Designing a minibinder against a Polynucleobacter monooxygenase family protein

The binder covers two helical stretches and their adjoining loops on an antibiotic biosynthesis monooxygenase family protein from Polynucleobacter. This surface mixes nonpolar side chains with several acidic residues and a lysine. All structures and outcomes here are computed rather than measured, with each effect judged by comparing predicted interfaces.

Target sequence: MTYAVFFDVLPKDGFAETYFEMAAELKPLVEINAGFISVERFQNLSEPDWYLSFSQWVDEEALANWRCQKDHHQAQMCGRDLVLEDYRLRVGSSIHKSEITQTEDRSFIFSAVGNADNIQLIPDNHWTKIHKRPRFFKGVINPSRMIVLVDFELESTLQEMESIFSDSQIEVGVFGIRRDYGMFDRAQAPGVFA

Starting binder, 81 residues: MSAKEYIKKLIEDSKVDKELLEKVESDPELYKAFMNFLILFYSAFPGYFEIKSEEKVDKFLENVLKELLKNKDKYIKKYAQ

Each candidate is made from the best design so far, called the incumbent, and is compared with it. Replacements are always in the binder, and target residues are labelled as such.

1. Q: Binder loop residue N71 has no steady contact with the target. What does N71D do? A: Predicted affinity is higher, and this candidate becomes the incumbent. D71 makes no steady contact either. Other contacts shift, including a new salt bridge from binder K56 to target E21, but they do not clearly explain the gain.

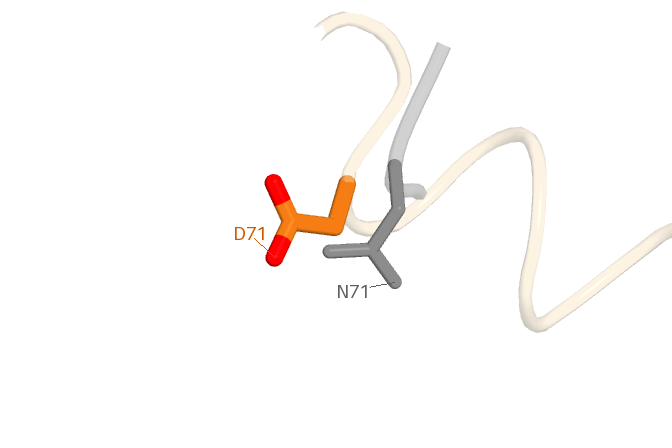
N71D is shown with the old side chain gray and the new one orange; target residues, blue in close-ups, are too distant to appear. Only one of the repeated predictions is pictured each time, with dashes for its possible hydrogen bonds; some don't hold up in repeat predictions, and the text doesn't count them.

2. Q: Binder E67 forms a salt bridge with target K12, while binder K74 sits near that same positive charge. How do E67V and K74R fare together? A: Predicted affinity is far lower. V67 touches target F15 and L82, and R74 pairs with target D81. Losing the bridge to target K12 may be costly, but neither replacement is tested alone.

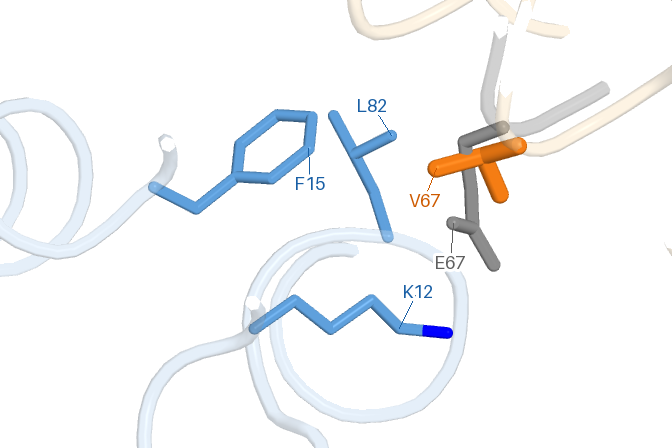
E67V is shown with target K12, F15 and L82.

3. Q: Binder Y75, in helix 6, hydrogen-bonds to target K12 and the backbone of target D81, and rests against target L82. What follows from Y75D? A: The candidate has lower predicted affinity. D75 loses those interactions and brings its negative charge beside target D81, which probably repels it.

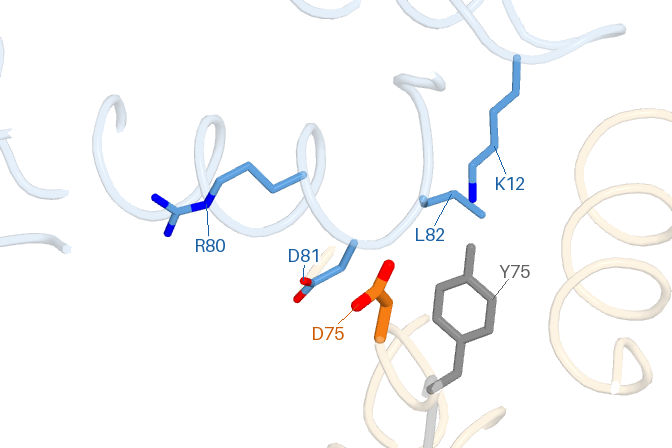
Y75D is shown with target K12, R80, D81 and L82.

4. Q: Binder G47, in helix 4, makes a backbone hydrogen bond to target E25. What happens with G47L? A: Predicted affinity is higher, so L47 is carried forward. The bond remains, and leucine now lies against target E25. A moderately sized side chain may fit well here, and leucine also favors a helix more than glycine does.

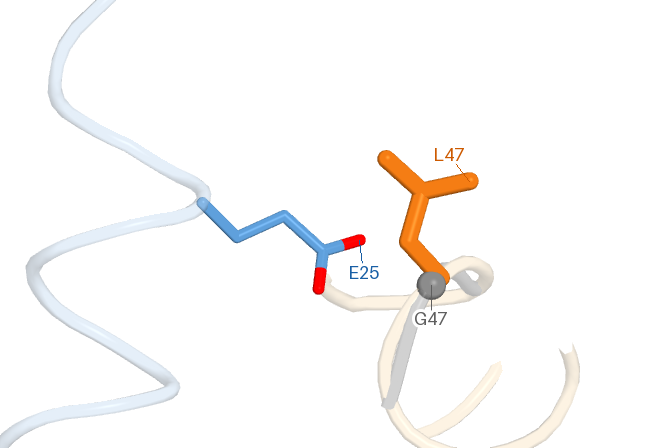
G47L is shown with target E25.

5. Q: Binder L47 meets target E25 through both backbone and side chain. How does L47F compare? A: It lowers predicted affinity. F47 keeps both interactions, and binder K52 gains a salt bridge to target E17, so the contacts do not explain the drop. The rigid ring may fit less comfortably.

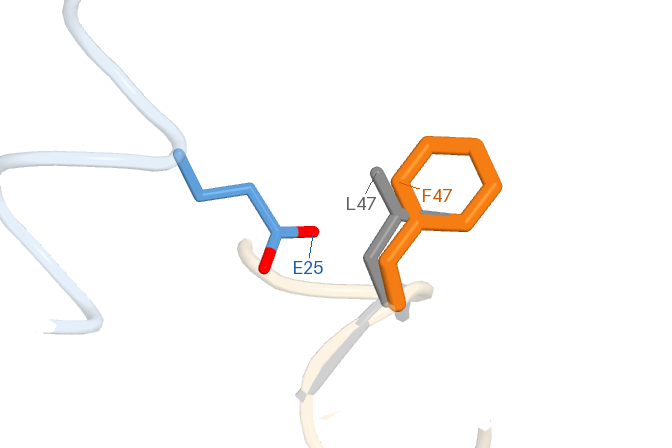
L47F is shown with target E25.

6. Q: Binder loop residue F45 nestles among target M22, E25, L26 and A75. What is the effect of F45L? A: Predicted affinity falls far below the incumbent's. L45 keeps the other contacts but misses target A75, and binder L40 loses its packing against target C78. The larger ring seems necessary to span both target helices.

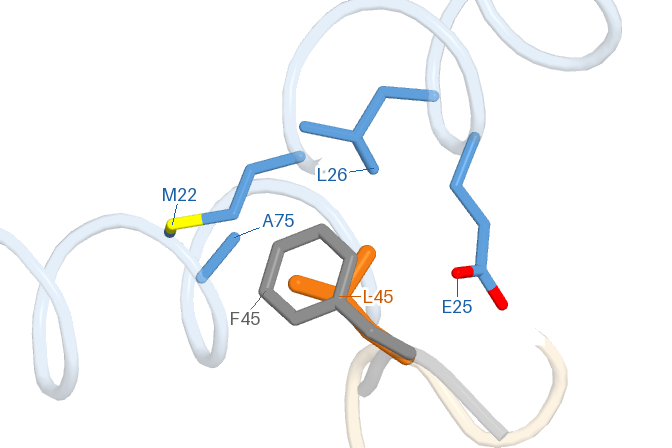
F45L is shown with target M22, E25, L26 and A75.

7. Q: Binder F60, in helix 5, lies against target F15 and T18. What does F60Y do? A: Predicted affinity is much lower. The modelled arrangement is too uncertain to assign contacts to Y60. An added hydroxyl could be hard to bury here, though that is conjecture.

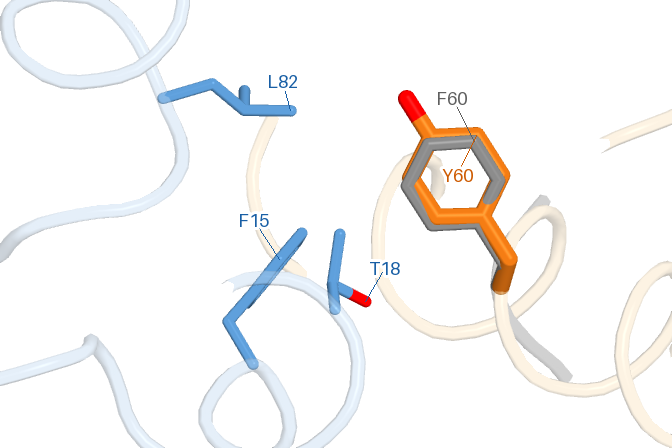
F60Y is shown with target F15, T18 and L82.

8. Q: Binder F41, in helix 3, touches target T18, M22 and C78. Binder Y48, in helix 4, touches target T18 and E21, hydrogen-bonds to the former, and makes a backbone hydrogen bond to target E25. What comes of F41M with Y48M? A: The pair gives higher predicted affinity, and both join the incumbent. The methionines give up target T18 but keep the other partners, while binder E67 gains contact with target F15. Flexible side chains may settle better than rings, although the credit cannot be divided between them.

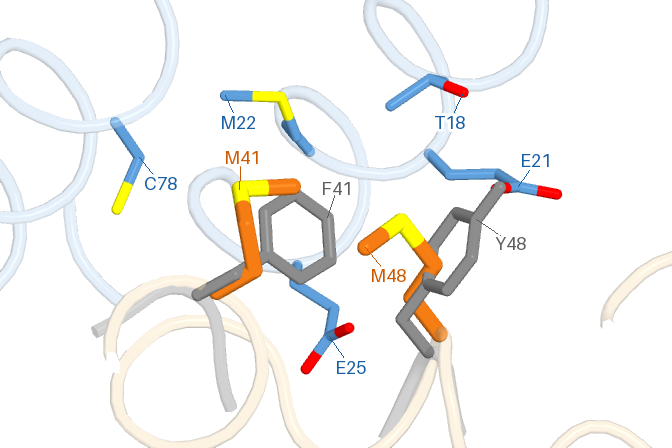
Y48M and F41M are shown with target T18, E21, M22, E25 and C78.

9. Q: Neither binder D13, in helix 1, nor binder K59, in helix 5, steadily contacts the target. How do D13E and K59R fare together? A: Predicted affinity is about the same, and the incumbent stays. E13 still has no steady partner, while R59 forms a salt bridge with target E17 to no evident benefit.

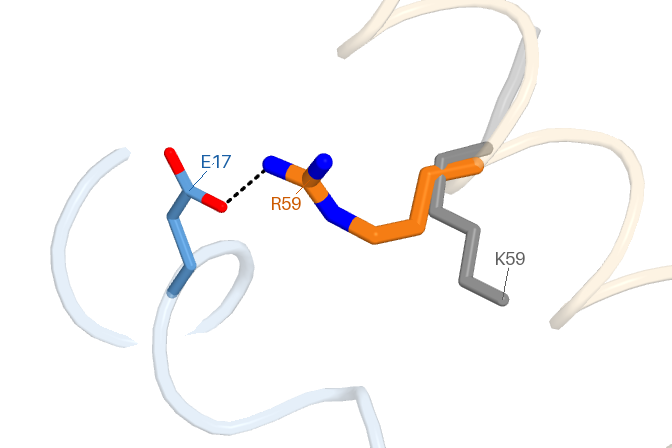
K59R is shown with target E17.

10. Q: Binder L40, in helix 3, only grazes target C78. What happens with L40M? A: Predicted affinity hardly moves, so L40 remains. M40 makes fuller contact with target C78, suggesting that extra packing here adds little.

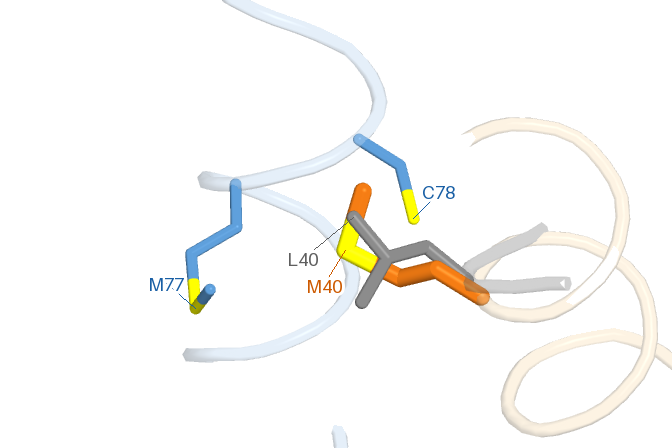
L40M is shown with target M77 and C78.

11. Q: Binder N63, in helix 5, hydrogen-bonds to the backbone of target G14 and touches target F15. What follows from N63W? A: The result is far lower predicted affinity. W63 still touches target F15 but loses the hydrogen bond, and binder M41, V64 and Y75 lose nonpolar contacts. The bulky ring probably disturbs the fit beyond its own position.

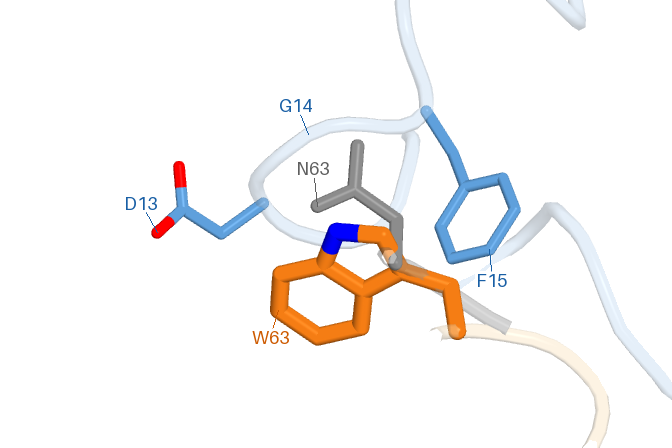
N63W is shown with target D13, G14 and F15.

12. Q: Binder L65, in helix 5, has no steady target partner. What does L65M do? A: It leaves predicted affinity essentially unchanged and is not kept. M65 also lacks a partner, which may be why this mild swap is tolerated.

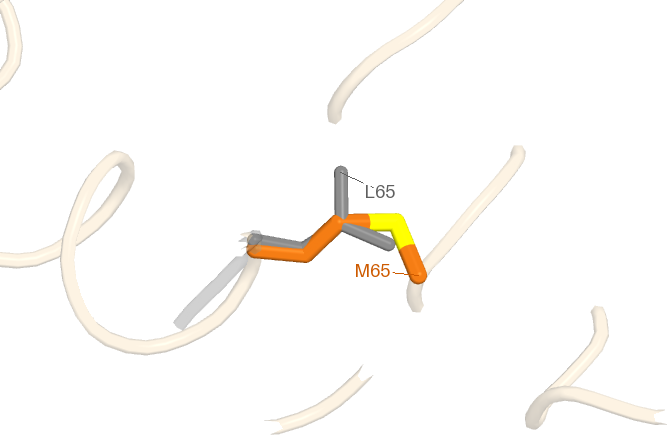
L65M is shown with no target residue near enough to draw.

13. Q: Binder D13 makes no lasting target contact. How does D13E fare alone? A: Predicted affinity is level with that of the incumbent, which stays. E13 preserves the charge and gains no contact, so the interface presumably feels little difference.

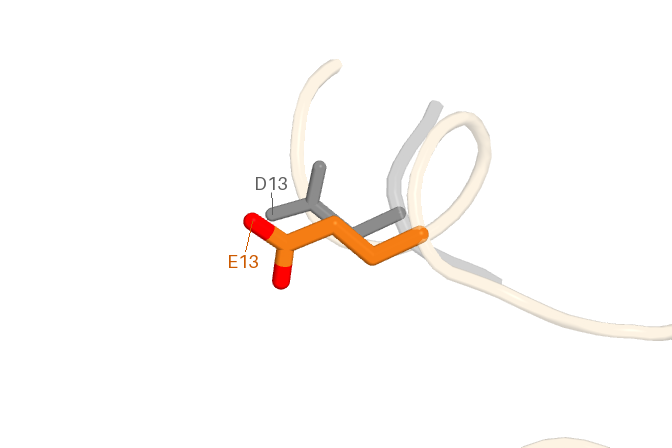
D13E is shown with no target residue near enough to draw.

14. Q: Binder K59 has no steady contact with the target. How does K59R fare alone? A: There is no clear change in predicted affinity, and K59 is retained. The salt bridge from R59 to target E17 appears again. It may add little because binder K56 already pairs with that glutamate.

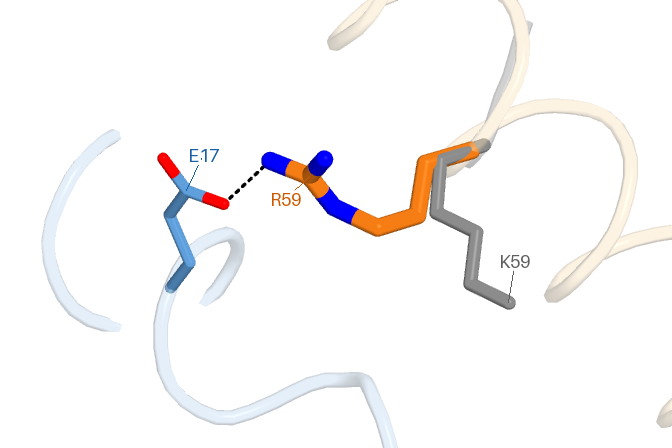
K59R is shown with target E17.

15. Q: Binder L40 lightly brushes target C78. What is the effect of L40W? A: Predicted affinity holds roughly steady, and the incumbent stands. W40 rests against target M77 and C78. As with methionine, this position seems to accommodate another nonpolar side chain without rewarding the added contact.

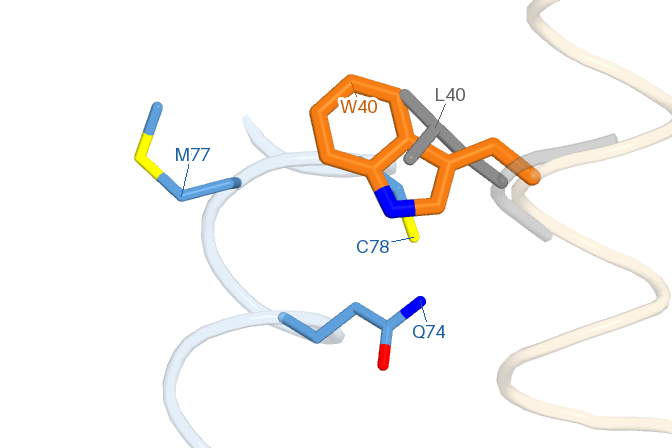
L40W is shown with target Q74, M77 and C78.

16. Q: Binder K78, in helix 6, lies against target D81 and forms a salt bridge with it. What does K78R do? A: The candidate has similar predicted affinity and is not adopted. R78 keeps the salt bridge, suggesting that either positive side chain serves.

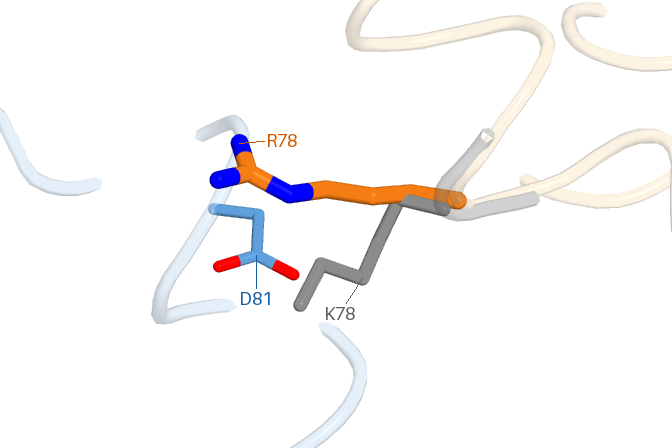
K78R is shown with target D81.

17. Q: Binder E67, in helix 5, touches target K12, F15 and L82, forming a salt bridge with the lysine. What happens with E67D? A: Predicted affinity is about unchanged, so E67 stays. The shorter D67 loses target F15 but keeps the bridge and the contact with target L82. Charge may matter more than length here.

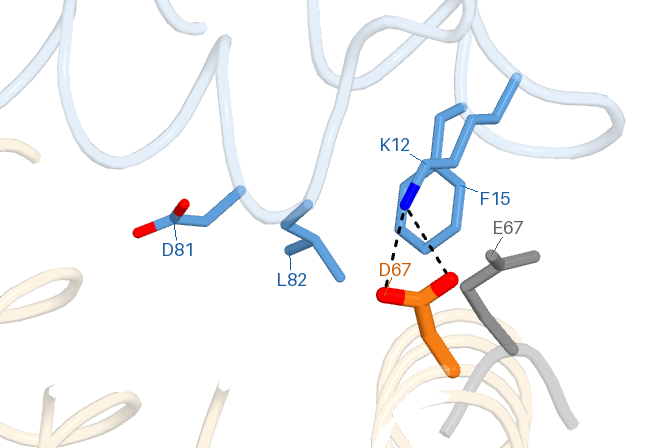
E67D is shown with target K12, F15, D81 and L82.

18. Q: Binder E67 pairs with target K12 and touches target F15 and L82. Binder Y79, in helix 6, hydrogen-bonds to the backbone of target C78 and touches target L82. What comes of E67D with Y79A? A: Predicted affinity is far lower. D67 keeps its salt bridge, while A79 has no steady contact. Since E67D alone is neutral, losing the tyrosine's bond and packing is the likely cause.

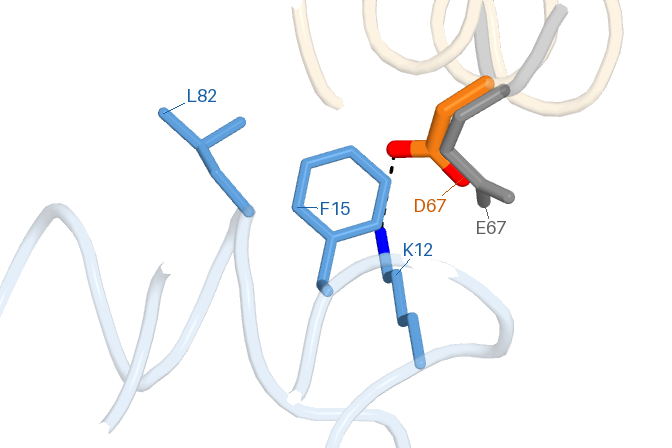
E67D is shown with target K12, F15 and L82.

The best design overall is candidate 8, which carries F41M, G47L, Y48M and N71D. Its predicted affinity is far higher than the starting binder's, and its interface is modelled with confidence.

Final binder sequence: MSAKEYIKKLIEDSKVDKELLEKVESDPELYKAFMNFLILMYSAFPLMFEIKSEEKVDKFLENVLKELLKDKDKYIKKYAQ

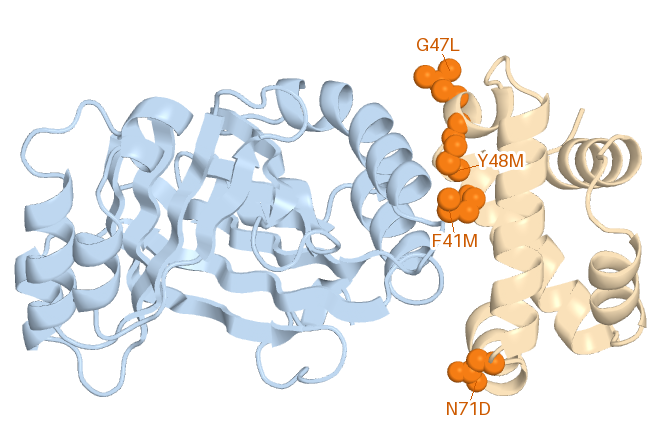
The final complex shows the target in pale blue and the binder in pale orange, with side chains that differ from the start as orange spheres.

Along the target's helices, the predictions favor nonpolar side chains of the right size and shape. Binder position 45 prefers phenylalanine, which reaches from target M22 and L26 across to target A75. Position 47 does better against target E25 with leucine than with glycine or phenylalanine. Methionines at binder positions 41 and 48 are favored as a pair, covering target M22, C78 and E21.

At the target's loops, the predictions favor specific polar partners alongside packing. Binder N63 bonds to the backbone of target G14, and binder Y75 and Y79 bond to the backbones of target D81 and C78 while resting on target L82. Either acidic residue at binder position 67 suits target K12, and lysine or arginine at position 78 suits target D81. Aspartate is favored at binder position 71 for reasons the contacts leave open.

The predictions argue against shrinking binder F45 or Y79, adding a hydroxyl to F60, putting tryptophan at position 63, or placing an acid at position 75 beside target D81. Extra packing at binder position 40 and an extra salt bridge from position 59 are tolerated, but bring no predicted gain.